The target is a carboxymuconolactone decarboxylase family protein from Streptomyces.

Target sequence: MPIISELKRSEVTDPKTLVRFKEMFGDREPTVEPGTVNGTRGNLWTVTAHSPAAMEILEASIAIMLKGDVMSRIYKELAIVRTNWNIGSQFTFSQHIKVARDVGVTAEQADAIHCWQTSELFDPIERLVLAYADDMSAHNGRVPDERMRAMRDNFTDEQIVELTYCISLWILHSVNCRALRLEWDDRDDPIVEIPLPEGYAWTPGN

Starting binder sequence: NMKKILKKIAKEMRKALYRGDYDDDAKEYFIRALKRLIRKYKKKNGGSSSKEDKNSLEDAKRYLEILENSDDFEDVYIKFFF

In silico complex, binder last:
């Protein structure tokens, strides 16, 4: 059960939210019949629906991935997946690993995201993007001057702003998913975080 | 089964939308694919009407309606996949 109540369709009063529910779930009640044919778990939407303003932000976040197309969608998804890994949000990580594969990130690259620094699977620009995602998501936006210079050497100002906003929005979504304990989707091809190696977990003196 | 075929169509459509490969020809292809799927399961439905099959048929019809009535493929992506 989600820690925040899911709104039933009958509890939604915002007209835009009702249209969204009809579009996503048809005539199904999402609190009883969760999941779409695409495997997306409905509680992201049924929980967020408590706030019509938050629903608009969630939709706008998705639009930047699609409407803002001056930055490579491969680079956007690499940065998003790495950001989701750094935050530790299983829901957003699982969703965006699937999206990354759809846009051309290889399965081998996806498996290497956690250790990109030691992997040979990423070219210099992909490595720059992954490092920038680390500055943003693991170091709270403390981007070193040398990194920003490299970004400006390889990308336009518009591309940098677009990528930066994508990363920032997925920090927001990942933190929210963890805080609100949003559930995984049930797609046929779920991706989980790469677990610690067997025997690596340390248990103090018991 | 209808759910598996519908998931495959939706996956290919999602790929086309996100890659920027969704044009009028792709739109017509997906409309035809959905129409064929709906016809196939209406014809077969003289025998089976499980809840899963009914939900998949309803989803296919909803996707077809979205494709036929939307000119903006970003809007289609939002309506389909989120």
């Amino acid at each position: 059960m989600p820690i925040i109540s899911e709104l039933k369709r009958s509890e939604v009063t915002d007209p835009k939210t009702l249209v969204r529910f009809k579009e996503m779930f048809g005539d199904r009640e999402p609190t009883v019949e969760p999941g779409t044919v695409n495997g997306t778990r409905g509680n992201l939407w049924t929980v967020t629906a408590h706030s019509p303003a938050a629903m608009e932000i969630l939709e706008a976040s998705i639009a930047i991935m699609l409407k803002g197309d001056v930055m490579s969608r491969i680079y956007k998804e690499l940065a998003i997946v790495r950001t989701n890994w750094n935050i530790g949000s299983q829901f957003t990580f699982s969703q965006h690993i699937k999206v990354a594969r759809d846009v051309g990130v290889t399965a081998e690259q996806a498996d290497a995201i956690h250790c990109w620094q030691t992997s040979e699977l990423f070219d210099p620009i992909e490595r720059l993007v992954l490092a920038y995602a680390d500055d943003m998501s693991a170091h709270n936006g403390r981007v070193p001057d040398e990194r920003m210079r490299a970004m400006r050497d390889n990308f336009t100002d518009e591309q940098i702003v677009e990528l930066t906003y994508c990363i920032s929005l997925w920090i927001l979504h990942s933190v929210n998913c963890r805080a609100l304990r949003l559930e995984w989707d049930d797609r046929d091809d779920p991706i989980v975080e790469i677990p610690l190696p067997e025997g690596y977990a340390w248990t103090p003196g018991n | 089964n209808m759910k598996k075929i519908l998931k495959k169509i939706a996956k290919e459509m999602r790929k086309a939308l996100y890659r920027g490969d969704y044009d009028d020809d792709a739109k017509e292809y997906f409309i035809r694919a959905l129409k064929r799927l709906i016809r196939k399961y209406k014809k077969k439905n003289g025998g089976s009407s499980s809840k899963e099959d009914k939900n998949s048929l309803e989803d296919a019809k909803r996707y077809l309606e979205i494709l036929e009535n939307s000119d903006d493929f970003e809007d289609v992506y939002i309506k389909f996949f989120f």

All structures and outcomes here are computed, not measured, with each substitution's effect inferred from how a model scores the predicted interface.

Problem: What does Y18K/Y77H, in the binder's first and fourth helices, do to the starting design?

Solution: The pair is predicted to weaken binding, so the starting design remains the running best. Binder Y18 lies against target L66, R73, V99 and V103, and binder Y77 against target L66. With both replaced, the model cannot place the binder reliably. Lost hydrophobic contact is a plausible cause, but either substitution could be responsible.

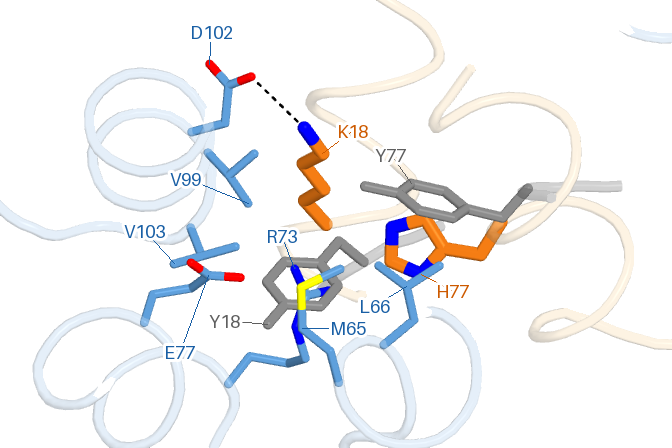
Y18K/Y77H near target L66, R73, V99 and V103, with old side chains gray, new ones orange and target residues blue. These views use one predicted model apiece and draw its polar contacts as dashes; a bond that most other predictions lack is treated as absent in the text.

Problem: How does K11W, in the first helix, compare with the running best?

Solution: It is less likely to bind, by the model, and is dropped. The lysine only grazes target D102, and with tryptophan no dependable binding arrangement emerges. The large ring may be hard to accommodate, though no contacts are available to show why.

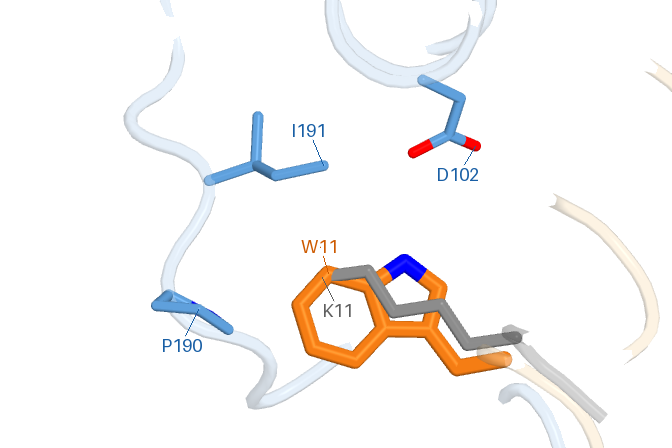
K11W with target D102, P190 and I191.

Problem: What happens with K3L, near the start of the same helix?

Solution: Predicted binding is essentially unchanged, and the running best stays. The lysine brushes target V37, while leucine makes no lasting contact. A hydrophobic side chain probably offers little this far out on the rim.

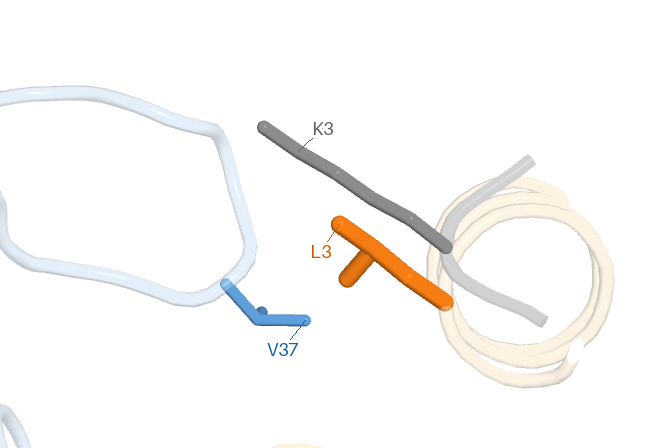
K3L with target V37.

Problem: What is the effect of Y18N/E74V, in the first and fourth helices?

Solution: This design is predicted to bind more tightly and becomes the running best. Binder N18 gives up the tyrosine's broad packing, keeps the backbone hydrogen bond with target R73 and adds a hydrogen bond to target D102. Binder V74 contacts target I62, A63 and L66, a nonpolar patch that should suit valine better than glutamate.

The binder also shifts, bringing its F73 onto target L66, its Y77 onto target M65 and its D75 into a salt bridge with target R20. Neither substitution can be credited alone.

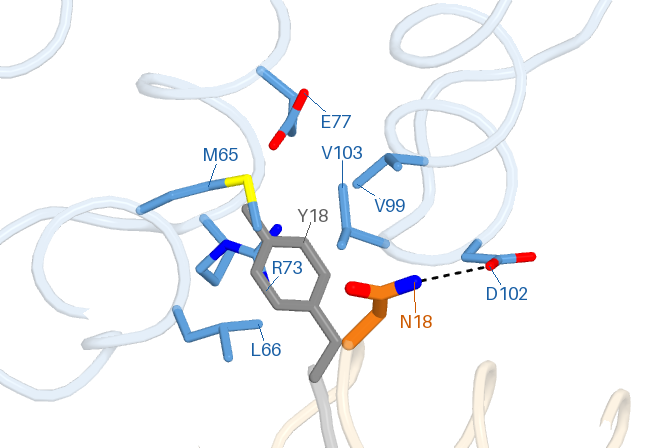
Y18N with target L66, R73, V99, D102 and V103.

Problem: How does the design respond to K79V, in the fourth helix?

Solution: This substitution is predicted to strengthen binding greatly and is carried forward. Valine still rests against target E23 but cannot form the lysine's salt bridge with it. Elsewhere, binder I66 meets target E23, binder N18 reaches target V99 and binder F81 gains a backbone hydrogen bond with target N38. Binder L6 and K7 leave target V37, and binder V74 leaves target L66. The compact side chain may let the helix settle more favorably, outweighing the lost charge pair.

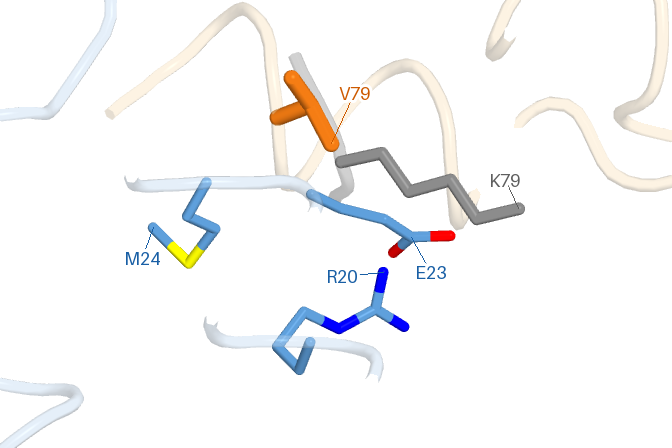
K79V with target R20, E23 and M24.

Problem: What follows from Y63L/V74S/F81Y/F82Y, spanning the third helix, fourth helix and tail?

Solution: The combination is inferior by the score and is set aside. Binder L63 keeps the contact with target V37, but binder S74 loses the valine's packing on target A63 and K67. Binder Y81 retains target V99 while losing Q95 and N38. Binder Y82 still sits against target L44, W45 and I62, adds F91, and trades backbone hydrogen bonds with T36 and N38 for one with T40. Weaker packing at binder position 74 is one possible cause among several.

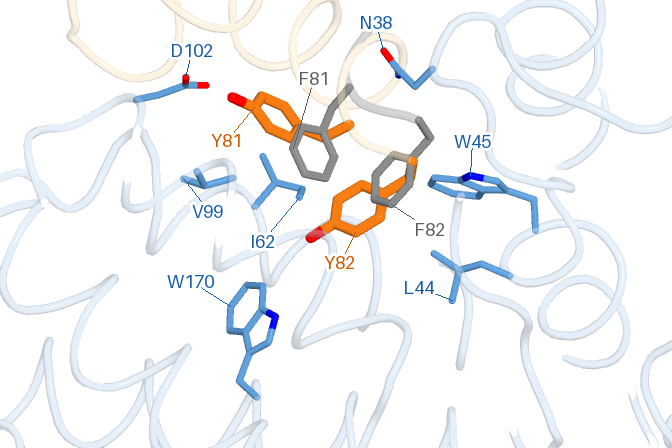
F81Y/F82Y with target N38, L44, W45, I62 and V99.

Problem: Does K11R, in the first helix, alter the prediction?

Solution: The design is about as likely to bind as before, by the model, so the running best is retained. Neither lysine nor arginine holds a contact here. Binder K7 and A10 pick up target N38 and V37, respectively, without evident benefit.

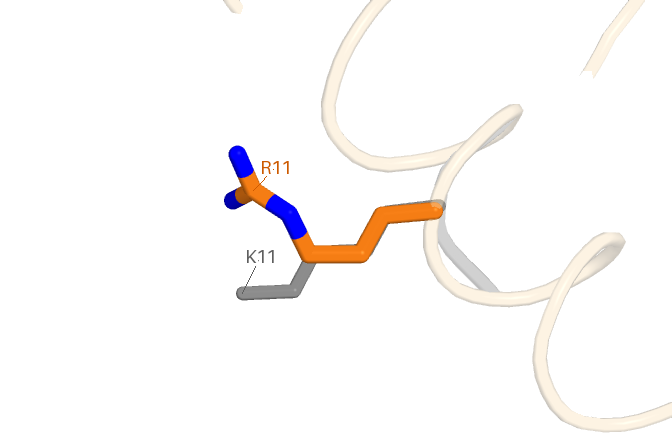
K11R, with no target residue near enough to draw.

Problem: How does E12K/R62T/Y63L/D71E fare, with changes in the first helix, third helix and following loop?

Solution: It is predicted to bind more weakly and is not kept. Binder positions 12 and 71 stay clear of the target, and binder L63 still meets target V37. Binder T62 lies against target E23 and V37 but loses the arginine's hydrogen bond to the E23 backbone. Binder F82 also loses its backbone hydrogen bonds with target T36 and N38. Threonine may be too short to replace arginine, although this step does not isolate it.

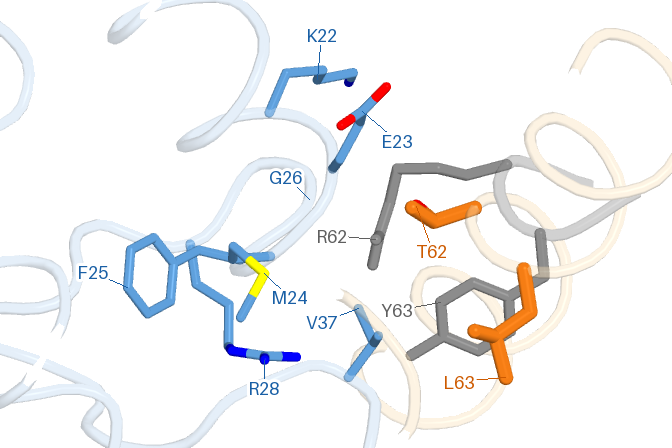
R62T/Y63L with target E23, G26, R28 and V37.

Problem: What does I78T do in the fourth helix?

Solution: The model predicts far weaker binding, and isoleucine stays. Binder I78 nestles among target R20, W45, E59 and I62. Threonine loses E59 but still touches the rest, while binder F82 swaps a backbone hydrogen bond from target N38 to T40. The contacts change only modestly, so the likely explanation is that a smaller, more polar side chain fills the space beside target W45 and I62 poorly.

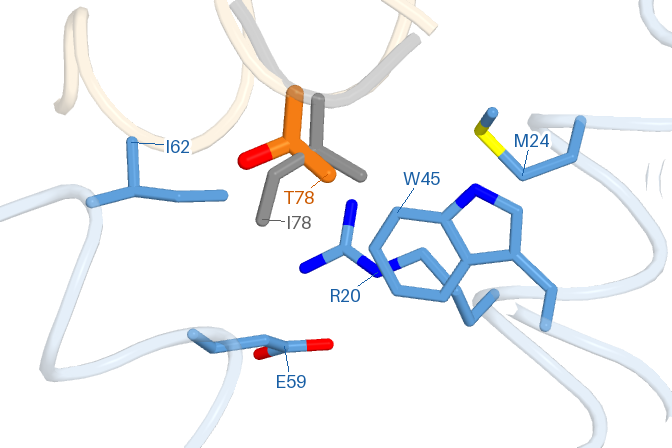
I78T with target R20, W45, E59 and I62.

Problem: Where does K15R/D75A, in the first and fourth helices, leave the design?

Solution: By the score it is inferior, and the running best stands. Binder R15 adds a salt bridge with target D102, which the lysine simply lies against. Binder A75 loses the aspartate's salt bridge with target R20, although it also removes a like charge near target E59. The lost bridge may matter more than the new one, but the effects are not separated.

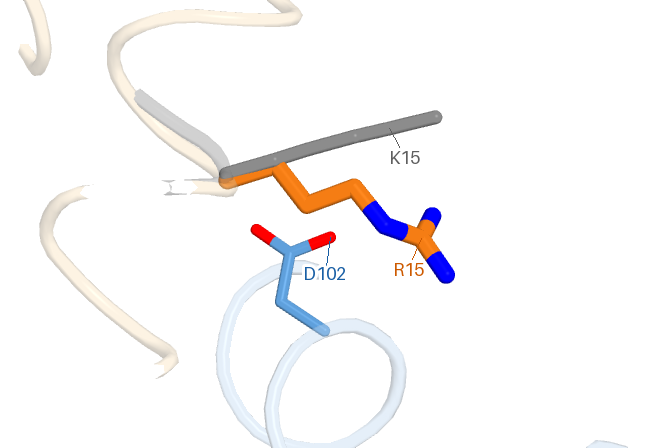
K15R with target D102.

Problem: What comes of D72Q, in the loop before the fourth helix?

Solution: It is predicted to weaken binding and is discarded. The aspartate forms a salt bridge with target K67, whereas neutral glutamine makes no stable contact. Binder N18 also loses target V99, and binder F82 its backbone hydrogen bond with target N38. The charge pair probably helps hold the binder in position.

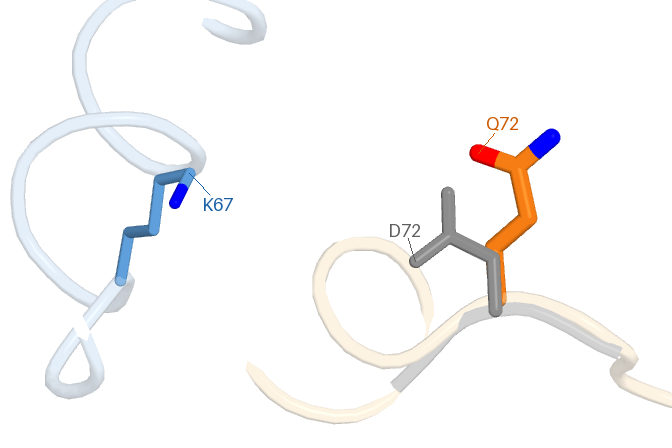
D72Q with target K67.

Problem: How does K11R/N55R/F73P/F81N, spread over three helices, compare?

Solution: It is more likely to bind, by the model, and becomes the running best. Binder R11 remains out of contact. Binder R55 reaches further than asparagine, forming a salt bridge with target E33 and lying against target R28 despite their like charges. Binder P73 gives up the phenylalanine's packing on target L66 and K67, while binder V74 regains L66.

Binder N81 exchanges packing on target Q95 and V99 and a backbone hydrogen bond with N38 for one with Q95. Binder F80 meets target V37, and binder R62 bonds to the target M24 backbone. K11R makes little difference alone, so the gain probably comes from among the other substitutions.

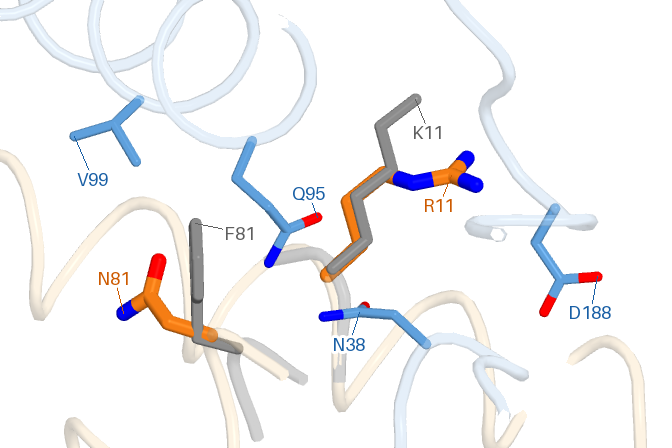
F81N/K11R with target N38, Q95, V99 and D188.

Problem: What is predicted for R19Q/V74A/D75E/N81D, in the first and fourth helices?

Solution: Weaker binding is predicted, so none is carried forward. Binder Q19 preserves the hydrogen bond to the target D102 backbone, and binder E75 the salt bridge with target R20. Binder A74, however, keeps only target A63, losing L66 and K67, and binder D81 loses the bond with target Q95. The salt bridge from binder R14 to target D102 also disappears. As with serine, shrinking binder position 74 may cost useful packing.

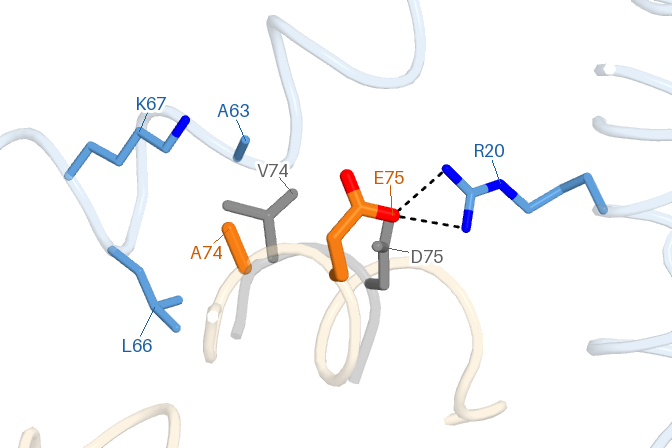
V74A/D75E with target R20, A63, L66 and K67.

Problem: What does the model make of L17M/I78R, in the first and fourth helices?

Solution: The pair is predicted to bind more weakly and is left behind. Binder M17, like leucine, only skims target L66 and R73. Binder R78 keeps the isoleucine's neighbors, adds target M24 and forms salt bridges with target E23 and E59. Yet it puts positive charge beside target R20, and binder F82 loses target M24. Together with I78T, this suggests a site that prefers a nonpolar side chain even when salt bridges are available.

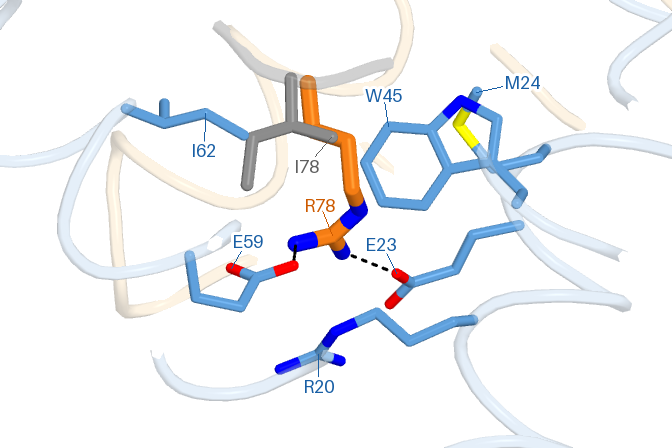
I78R with target R20, E23, M24, W45, E59 and I62.

Problem: What results from R11Q/R55E/R62N/F82K, in the first helix, third helix and tail?

Solution: This design is far inferior by the score, and the running best holds. Binder Q11 gains contact with target P190, but binder E55 loses target R28 and E33. Binder N62 still bonds to the target E23 backbone while losing M24 and G26. Binder K82 keeps its backbone hydrogen bonds and pairs with target D185, but abandons target M24, L44, W45, I62 and F91. Vacating that hydrophobic pocket is probably costly, though the other losses may contribute.

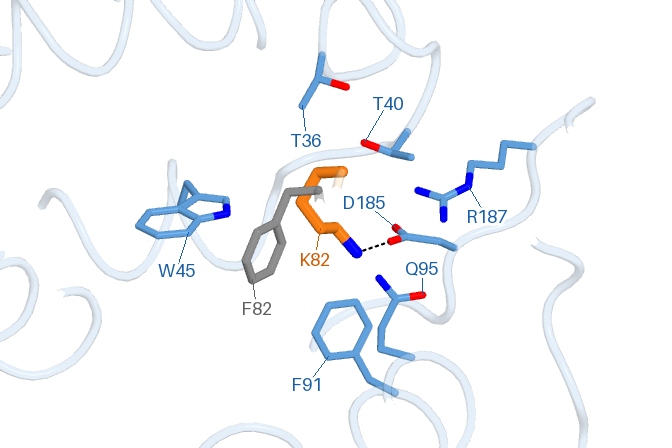
F82K with target T36, T40, W45, F91 and D185.

Problem: How does R14K/K15H/N18L/Y77Q, in the first and fourth helices, affect the design?

Solution: It is much less likely to bind, by the model, and is not adopted. Binder K14 loses the salt bridge with target D102, and binder L18 loses the hydrogen bond to that residue, though binder H15 makes a new one. Binder Q77 still touches target I62 and L66, but without an aromatic ring. Weakened polar anchoring and poorer packing are both plausible causes.

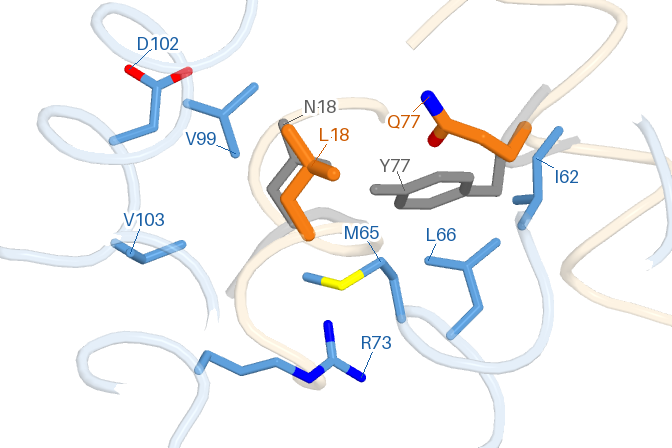
N18L/Y77Q with target I62, L66, R73, V99 and D102.

Problem: What happens with R62E/F82I, in the third helix and tail?

Solution: The pair is predicted to weaken binding sharply and is dropped. Binder E62 gains a salt bridge with target K22 but cannot donate the arginine's hydrogen bonds to the target E23 and M24 backbone. Binder I82 packs only against target W45 and loses the backbone bond with target T36. Hydrophobicity alone may not fill this pocket, although binder position 62 changes too.

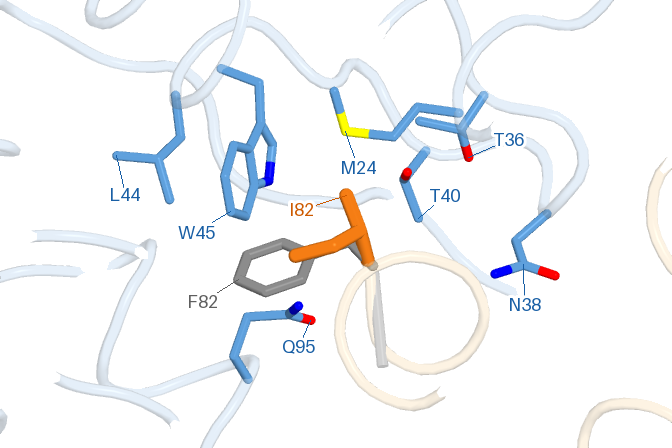
F82I with target M24, T36, T40, L44 and W45.

The best design overall carries K11R/Y18N/N55R/F73P/E74V/K79V/F81N. It has a confidently predicted interface and is far superior to the starting design by the score.

Final binder sequence: NMKKILKKIAREMRKALNRGDYDDDAKEYFIRALKRLIRKYKKKNGGSSSKEDKRSLEDAKRYLEILENSDDPVDVYIVFNF

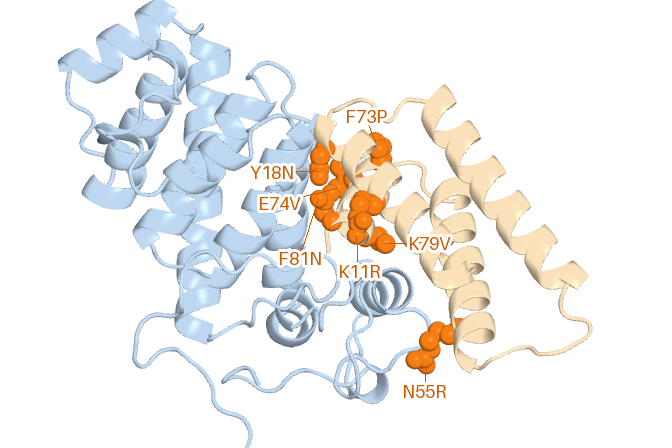
The final complex, with the target pale blue, the binder pale orange and side chains that differ from the start as orange spheres.

For this target, the predictions favor a nonpolar core built from the binder's fourth helix and tail. Binder I78 sits against target W45 and I62, binder V74 and Y77 cover the patch around target L66, and binder F82 fills the pocket lined by target M24, L44, W45, I62 and F91. At binder position 79, valine is strongly favored over lysine.

Around that core, the predictions favor an acidic binder residue at 72 facing target K67, and probably another at 75 facing target R20. They also favor designs with binder R14 and N18 at target D102, binder R55 reaching target E33, and binder R62 bonding to the target backbone at E23 and M24. The evidence is firmest for binder positions 72, 78 and 79, each tested alone, while the rest comes from combined substitutions.

The predictions argue against polar residues at binder position 78, smaller ones at 74, tryptophan at 11, and replacing R62, Y77 or F82 with the alternatives tried. Above all, they disfavor giving up hydrophobic packing merely to gain a salt bridge.